The target is an NlpC/P60 domain-containing protein from unclassified Gammaproteobacteria, and the binder is a nanobody, a single antibody domain of 119 residues.

Target sequence: MRMRDSAGLAGILTTLLLAAGCADTPARDPRGHGASVPEPALRAPIADLALAMVGVPYRYGGSDPDEGFDCSGLVYYTYTSNGYAVPRTSRAQFAVARPIPLAEAAAGDLVFFKDEAKLSHVGIYLGDGRFVHAPSSGGTVRVAKLDAPYYQEHLVAVGRLLP

Starting binder: QVQLQESGGGLVQAGGSLRLSCAASGTTSGYIYTGWYRQAPGKQREWVAGILSDGRILYADFVKGRFTISRDNAKNTVFLQMNSLKPEDTAVYYCNRISRSPVSGDPPWGKGTQVTVSS

The two are predicted to dock like this:
């Protein structure tokens, strides 16, 4: 047995993980748009649950911790487990999220990334420039920093699903 | 720095029980989650169960009804009670703790504790 999964390569492959994306799964979204809900105390439990998923394997199309997650599946799981309807795909999540300046971002807000000109990835902001995401096949849910060069260069927006 | 020690593994016959412990020493505040994972030879590590600091408890479907997670805050220890054990539960079991200010990248895994269930 060995320490496989390439933590050493993960630094580089983490930057490439945005290309693997979960964005283009136009899976059924039974909820459509979420209802408006009260404010900020509700986002901390979402961020805490996202952190609790660190270490769960990535799985394309996955949306719970025993099967694994893709990037928008992690968002879906953490929000729906806290009682909020959210769309399943990253594109739909981006479409319904209200844009927030990064300086005003709070734990639980979403961070969206592009690959080339196409939205390709989403994570859950933790505060202090950090976010949690399910990066790609072969990886696990993990924490990353927005100030890493790849994420700085590819950040599209910060979005808020809750008021 | 926090140090985690898994213990309580061993050899047990199918149908038996074991209680695993995840004891932490060092810094105790700021942790929001303790989770159990397992890895059988030749397989990927998989999530088993976890407990959030707000009291929420989560179980993988394959252990529901058989495993119970609990926490003793005074001892800074999380337990995994494993009942009705099956040979398929044979694995090294790991615990992990997550803080609100986690290190980037993969979590540091400990040595784990071996659970072997004989038929």
């Amino acid at each position: 047995m060995r320490m496989r999964d390439s933590a050493g390569l993960a630094g580089i492959l983490t930057t490439l993980l945005l290309a693997a994306g979960c964005a283009d799964t136009p899976a059924r979204d039974p909820r459509g748009h979420g209802a408006s809900v009260p404010e900020p105390a509700l986002r901390a439990p979402i961020a805490d649950l996202a952190l609790a998923m660190v270490g769960v394997p990535y799985r394309y199309g996955g949306s719970d911790p025993d099967e694994g997650f893709d990037c928008s599946g992690l968002v879906y799981y953490t929000y729906t487990s806290n009682g909020y309807a959210v769309p399943r795909t990253s594109r739909a999540q981006f479409a319904v999220a209200r844009p927030i300046p990064l300086a005003e971002a709070a734990a639980g807000d979403l961070v969206f990334f592009k690959d080339e000109a196409k939205l390709s990835h989403v994570g859950i902001y933790l505060g202090d420039g950090r976010f949690v995401h399910a990066p790609s096949s072969g990886g696990t849910v993990r924490v990353a920093k927005l100030d890493a060069p790849y994420y700085q260069e590819h950040l599209v927006a910060v979005g808020r699903l809750l008021p | 720095q926090v140090q985690l020690q898994e213990s309580g593994g061993g050899l047990v016959q199918a149908g038996g029980s074991l209680r695993l412990s995840c004891a932490a020493s060092g810094t105790t505040s700021g942790y929001i989650y303790t989770g159990w994972y397992r890895q059988a030879p030749g397989k990927q590590r998989e999530w088993v169960a976890g407990i959030l600091s707000d009291g929420r408890i989560l179980y993988a479907d394959f252990v529901k009804g058989r495993f119970t997670i609990s926490r003793d805050n005074a001892k800074n220890t999380v337990f995994l009670q494993m009942n009705s054990l099956k040979p398929e539960d044979t694995a090294v079991y790991y615990c992990n703790r997550i803080s609100r200010s986690p290190v980037s990248g993969d979590p540091p895994w400990g040595k784990g504790t071996q659970v072997t269930v004989s038929s």

Residues are numbered sequentially along each chain as shown. Nothing here has been made or tested in a laboratory: structures and binding effects alike are computed.

The site poses a mixed chemical problem. One side is a greasy helical stretch, Leu49, Leu51, Ala52 and Met53 of the target, with the acid Asp48 at its edge and the loop residues Val54 to Pro57 following. The other side is a strand region rich in positive charge: Arg130, Arg142 and Lys145, with Val143 among them. A binder has to bury oily surface and satisfy charges at once. In the starting model, binder Ile32, Tyr33, Leu52 and Ile98 cover the greasy part, binder Arg100 pairs with target Asp48, and binder Asp106 pairs with target Arg142. This design is the first baseline.

Problem: We are thinking about G105L for the binder. Is it worth it?

Solution: Probably not; binding is predicted to fall, so the baseline stays. Gly105 sits in CDR3, where its backbone hydrogen-bonds to the backbone of target Val143. In the mutant that bond is gone and Leu105 finds no lasting partner, while neighbouring Pro102 loses its contacts with target Leu51 and Val143. A likely reason is bulk: glycine has no side chain to hold two backbones apart, and leucine does.

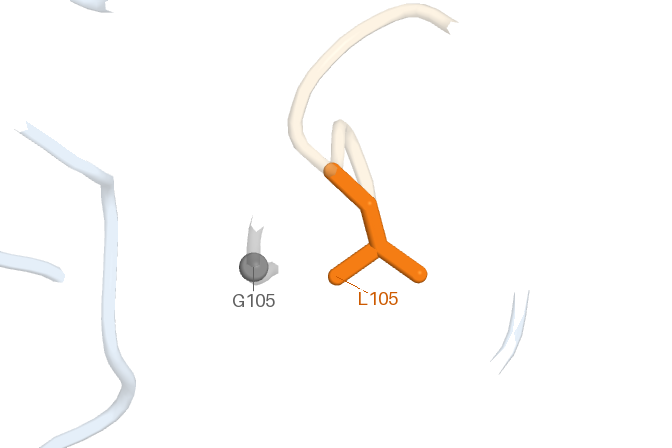
Close-up of G105L, with the old side chain in gray and the new one in orange; no target residue, which would be blue, is close enough to be drawn. The close-ups each come from a single predicted structure, whose polar contacts are dashed; the text follows the consensus of the predictions, so the two can differ.

Problem: Is there any binding benefit from Y33D together with R56Y?

Solution: None; the pair is a predicted liability, and a large one. The baseline stays. Tyr33 (CDR1) lies against target Ala52, and Arg56 (CDR2) hydrogen-bonds to target Asn82. The mutant yields no trustworthy placement, so its new contacts can't be read. Putting a charged aspartate beside an alanine plausibly hurts, but the two substitutions are not separated here.

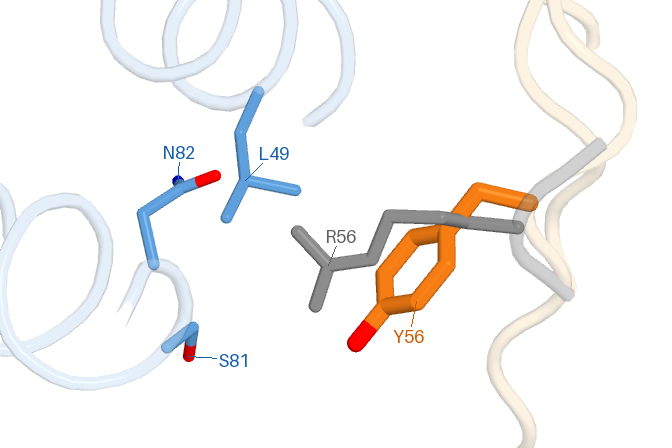
Close-up of R56Y laid onto the earlier design's pose, near target Leu49, Ser81 and Asn82.

Problem: We would like to know, if possible, whether the Y33T mutant should be considered a downgrade from the baseline.

Solution: No, it is a predicted upgrade, and Thr33 is carried forward. The smaller side chain still rests on target Ala52. Around it, binder Trp47 now reaches target Met53, and binder Leu52 trades target Leu49 for Asp48. One inference is that a smaller residue gives its neighbours room to resettle, though binder Asp54 also ends up near target Asp48, a pairing of like charges.

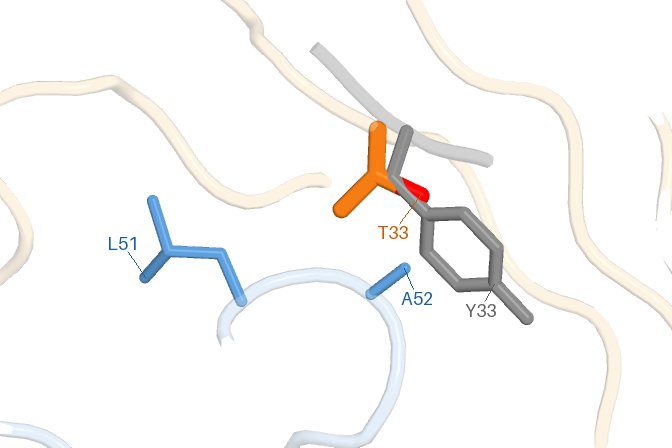
Close-up of Y33T, with target Leu51 and Ala52.

Problem: Which better describes the mutant with V103D and D106E: a stronger binder than the baseline, or a weaker one?

Solution: A stronger binder, by prediction, and both substitutions join the baseline. Both positions are in CDR3. Residue 103 only grazes target Val143, before and after. At 106, aspartate's salt bridge with target Arg142 gives way to a glutamate that hydrogen-bonds to target Thr140 and lies along Val54. Some other contacts are lost, including the backbone hydrogen bond from Pro102 to target Arg130. Added negative charge plausibly suits this positively charged side of the site, but the gain can't be assigned to either substitution.

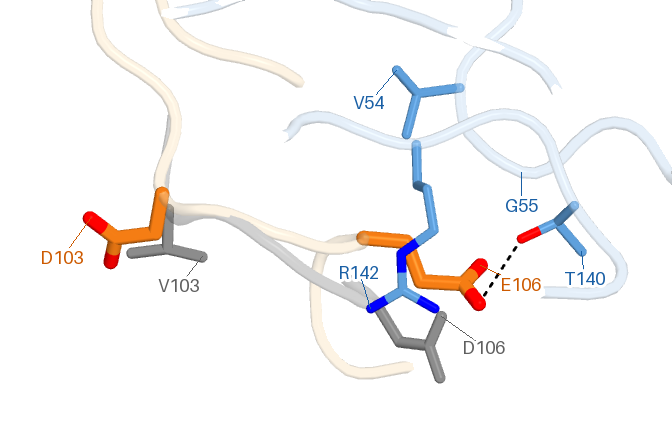
Close-up of D106E and V103D, with target Val54, Gly55, Thr140 and Arg142.

Problem: How is binding affected by E106Y?

Solution: Negatively, and by a wide margin in the prediction; the baseline keeps Glu106. That glutamate holds target Thr140 by a hydrogen bond and touches Val54. With tyrosine, no reliable placement emerges. The probable cause is the swap of a flexible acid for a bulky, neutral ring.

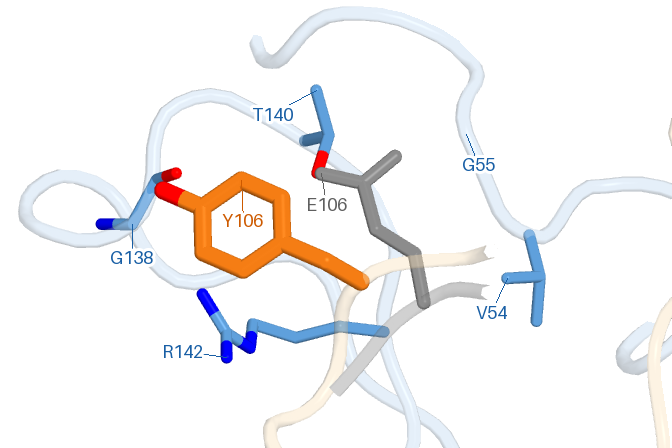
Close-up of E106Y laid onto the earlier design's pose, near target Val54, Gly55, Gly138, Thr140 and Arg142.

Problem: We are thinking about D54T plus E106D for the binder. Is it worth it?

Solution: Probably not; binding is predicted to fall far, and the baseline is unchanged. Asp54 (CDR2) sits near target Asp48, and threonine removes that like-charge pairing but makes no lasting contact of its own. Asp106 regains the salt bridge with target Arg142 while giving up Thr140 and Val54. Binder Arg56 also shifts its hydrogen bond from the backbone of target Pro45 to that of Ser81. On paper these trades look nearly even, so the contacts don't explain the size of the drop, nor which substitution causes it.

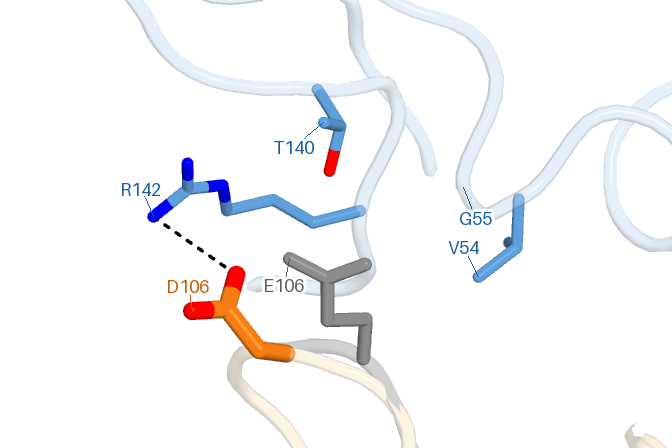
Close-up of E106D, with target Val54, Gly55, Thr140 and Arg142.

Problem: Is there any binding benefit from P102V combined with G105L?

Solution: None; the pair is a large predicted liability, and the baseline stays. Pro102 (CDR3) rests on target Val143, whereas Val102 only skims Val143 and Arg130. Leu105 again costs the backbone hydrogen bond to Val143, and Glu106 loses Thr140. Leucine at 105 is also unfavourable alone in the starting design, so it is a likely contributor; the share due to Val102 is unknown.

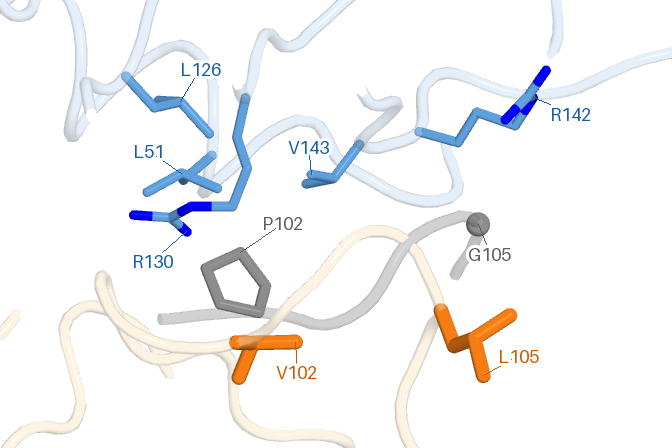
Close-up of P102V and G105L, with target Leu51, Leu126, Arg130, Arg142 and Val143.

Problem: We would like to know, if possible, whether the mutant with S101N and D103S should be considered a downgrade from the baseline.

Solution: Yes, a steep downgrade in the prediction, so neither substitution is kept. Ser101 (CDR3) makes only slight contact with target Arg130, and Asn101 gains a hydrogen bond to it. Residue 103 grazes target Val143 either way. The listed contacts therefore don't account for the loss. Removing the negative charge of Asp103 from a positively charged neighbourhood is one possible cause, not an isolated one.

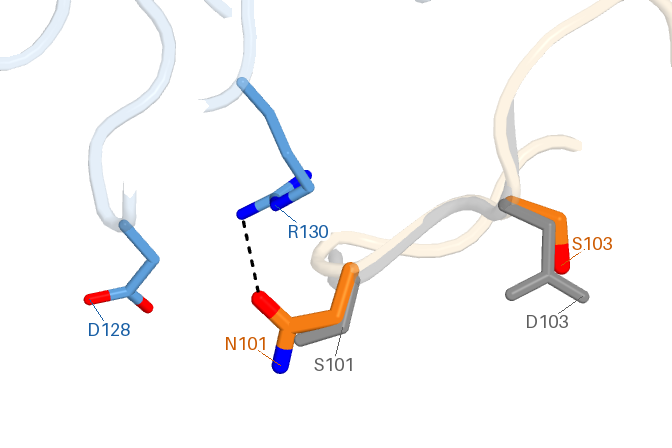
Close-up of S101N and D103S, with target Asp128 and Arg130.

Problem: Which better describes the T33Y mutant: a stronger binder than the baseline, or a weaker one?

Solution: Neither; it is predicted to bind about equally well, and the baseline keeps Thr33. Tyrosine, the original residue, lies on target Ala52 just as threonine does. Binder Leu52 regains target Leu49 while Trp47 lets go of Met53. The advantage threonine shows in the starting design has faded now that CDR3 differs, which suggests that the preference at 33 depends on its surroundings.

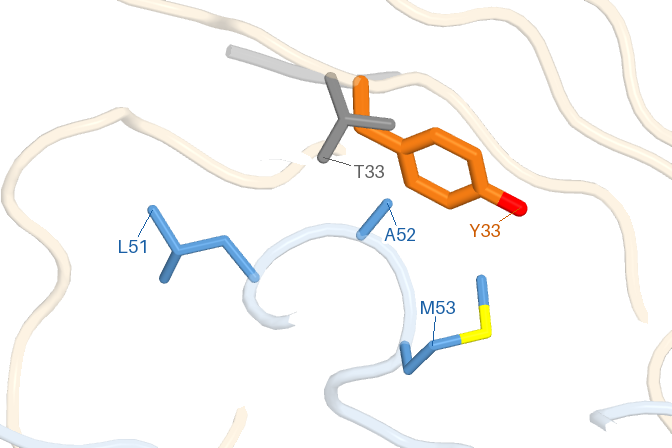
Close-up of T33Y, with target Leu51, Ala52 and Met53.

Problem: How is binding affected by I32L and D54E together?

Solution: Negatively, with a large predicted loss; the baseline stays. Ile32 (CDR1) packs against target Asp48 and Leu51, and Asp54 sits near Asp48. Both substitutions are conservative, yet the model finds no dependable placement. A longer acid near target Asp48 or a reshaped greasy contact could be at fault, and the result can't say which.

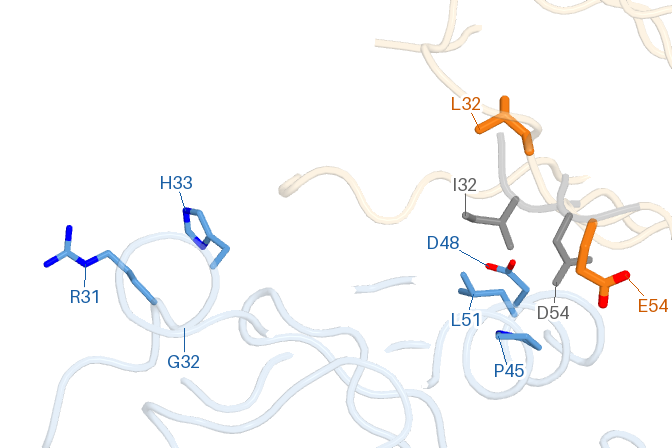
Close-up of D54E and I32L, with target residues including Pro45, Asp48 and Leu51.

Problem: We are thinking about L52F for the binder. Is it worth it?

Solution: Probably not; binding is predicted to fall sharply, and Leu52 stays in the baseline. This CDR2 leucine touches target Asp48 and Ala52. With phenylalanine no convincing placement survives. Both side chains are greasy, so size and shape are the likelier trouble: the larger ring may not fit.

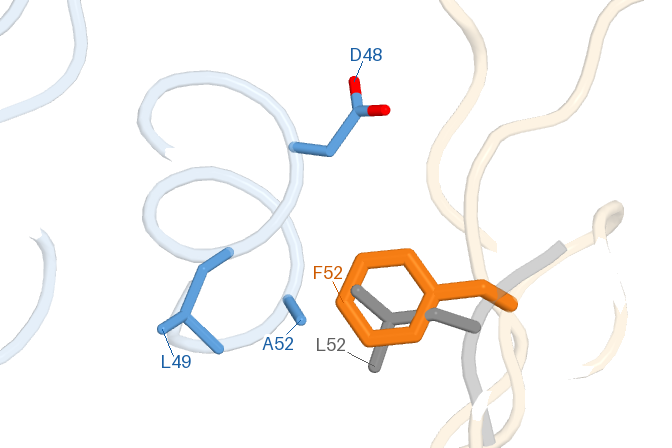
Close-up of L52F, with target Asp48, Leu49 and Ala52.

Problem: Is there any binding benefit from P102L?

Solution: No benefit and no harm is predicted, so the baseline keeps Pro102. Leu102 still packs on target Val143, and its backbone hydrogen-bonds to Arg130. Binder Asp103 also forms a salt bridge with target Lys145. These look like gains, yet the predicted binding hardly moves, and the contacts don't show what offsets them.

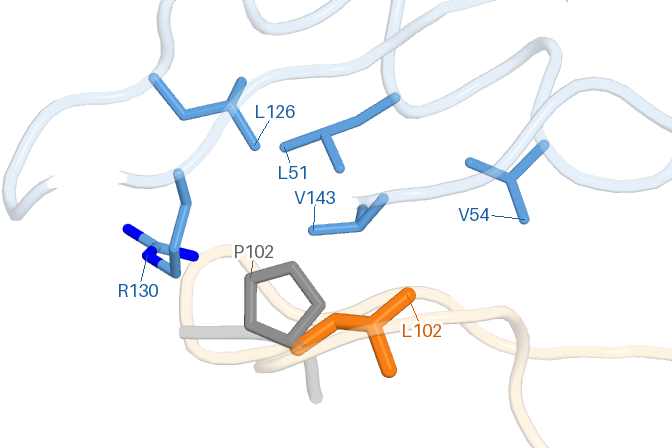
Close-up of P102L, with target Leu51, Val54, Leu126, Arg130 and Val143.

Problem: We would like to know, if possible, whether the mutant with R56N and I98L should be considered a downgrade from the baseline.

Solution: Yes, a severe downgrade by prediction, and the baseline stands. Arg56 hydrogen-bonds to target Asn82 and to the backbone of Pro45, while Ile98 (CDR3) fills in against Leu51 and Val54. The mutant has no reliable placement. Asparagine is shorter than arginine and uncharged, so lost reach is a fair suspicion, but Leu98 may share the blame.

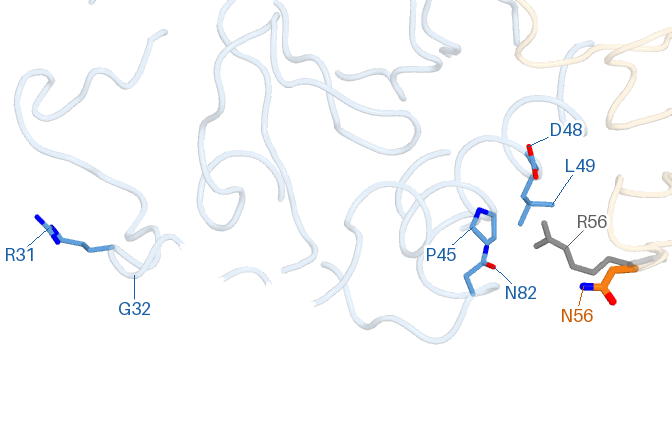
Close-up of R56N, with target residues including Pro45, Asp48, Leu49 and Asn82.

Problem: Which better describes the S101W mutant: a stronger binder than the baseline, or a weaker one?

Solution: A weaker one, by prediction, so Ser101 remains. Serine only brushes target Arg130; tryptophan instead lies against target Asp128. A large aromatic ring probably gains little from a charged, polar partner.

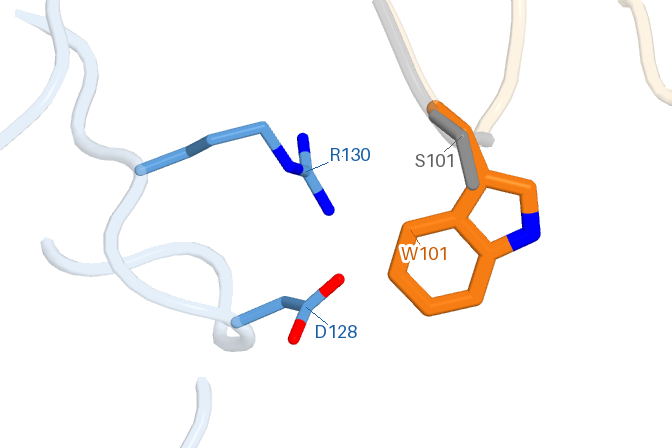
Close-up of S101W, with target Asp128 and Arg130.

Problem: How is binding affected by T33Y and P102L together?

Solution: Positively, in the prediction, and both substitutions enter the baseline. Each alone is roughly neutral, so the benefit appears only in combination. Tyr33 keeps target Ala52. Leu102 now covers Leu51, Val54 and Val143, with its backbone hydrogen-bonded to Arg130; Arg100 also touches Leu51, and Asp103 pairs with Lys145. Leu52 and Trp47 give up some contacts in exchange. The broader greasy contact of Leu102 is a plausible source of the gain.

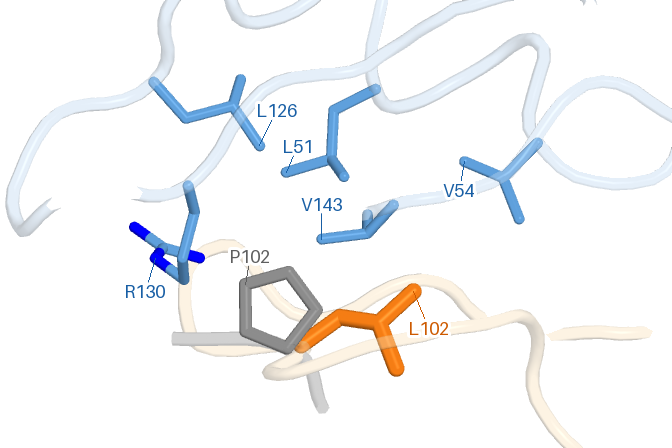
Close-up of P102L in the mutant that also carries T33Y, with target Leu51, Val54, Leu126, Arg130 and Val143.

This last mutant is the overall best, predicted to bind far better than the starting design. It differs from the start by P102L, V103D and D106E, with Tyr33 restored.

Final binder: QVQLQESGGGLVQAGGSLRLSCAASGTTSGYIYTGWYRQAPGKQREWVAGILSDGRILYADFVKGRFTISRDNAKNTVFLQMNSLKPEDTAVYYCNRISRSLDSGEPPWGKGTQVTVSS

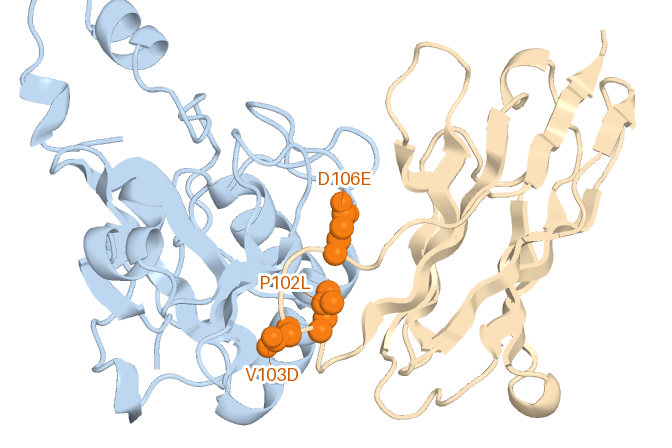
The whole final complex, with the target in pale blue, the binder in pale orange, and the side chains that differ from the start as orange spheres.

What does this target want from a binder? The predictions favor compact greasy side chains over the helix: Leu52 rather than phenylalanine, and Ile32 and Ile98, whose leucine replacements were seen only in losing pairs. Position 33 accepts tyrosine or threonine, depending on the rest of the design; aspartate there appears only in a losing pair. Arg100 answers target Asp48 throughout, though it was never varied, and Arg56 looks worth keeping, since both pairs that replace it fall far.

Facing the positively charged strands, the predictions favor acids: Asp103 near Lys145 and Glu106 at Thr140, with tyrosine at 106 clearly disfavored. Leu102 is best supported alongside Tyr33. Gly105 should stay small to keep its backbone bond to Val143, and Ser101 should not become a bulky aromatic. Asp54 is best left alone for now, despite its nearness to target Asp48, because both pairs that change it lose. Above all, a new contact is not by itself a gain: several mutants add one and are still predicted to bind worse.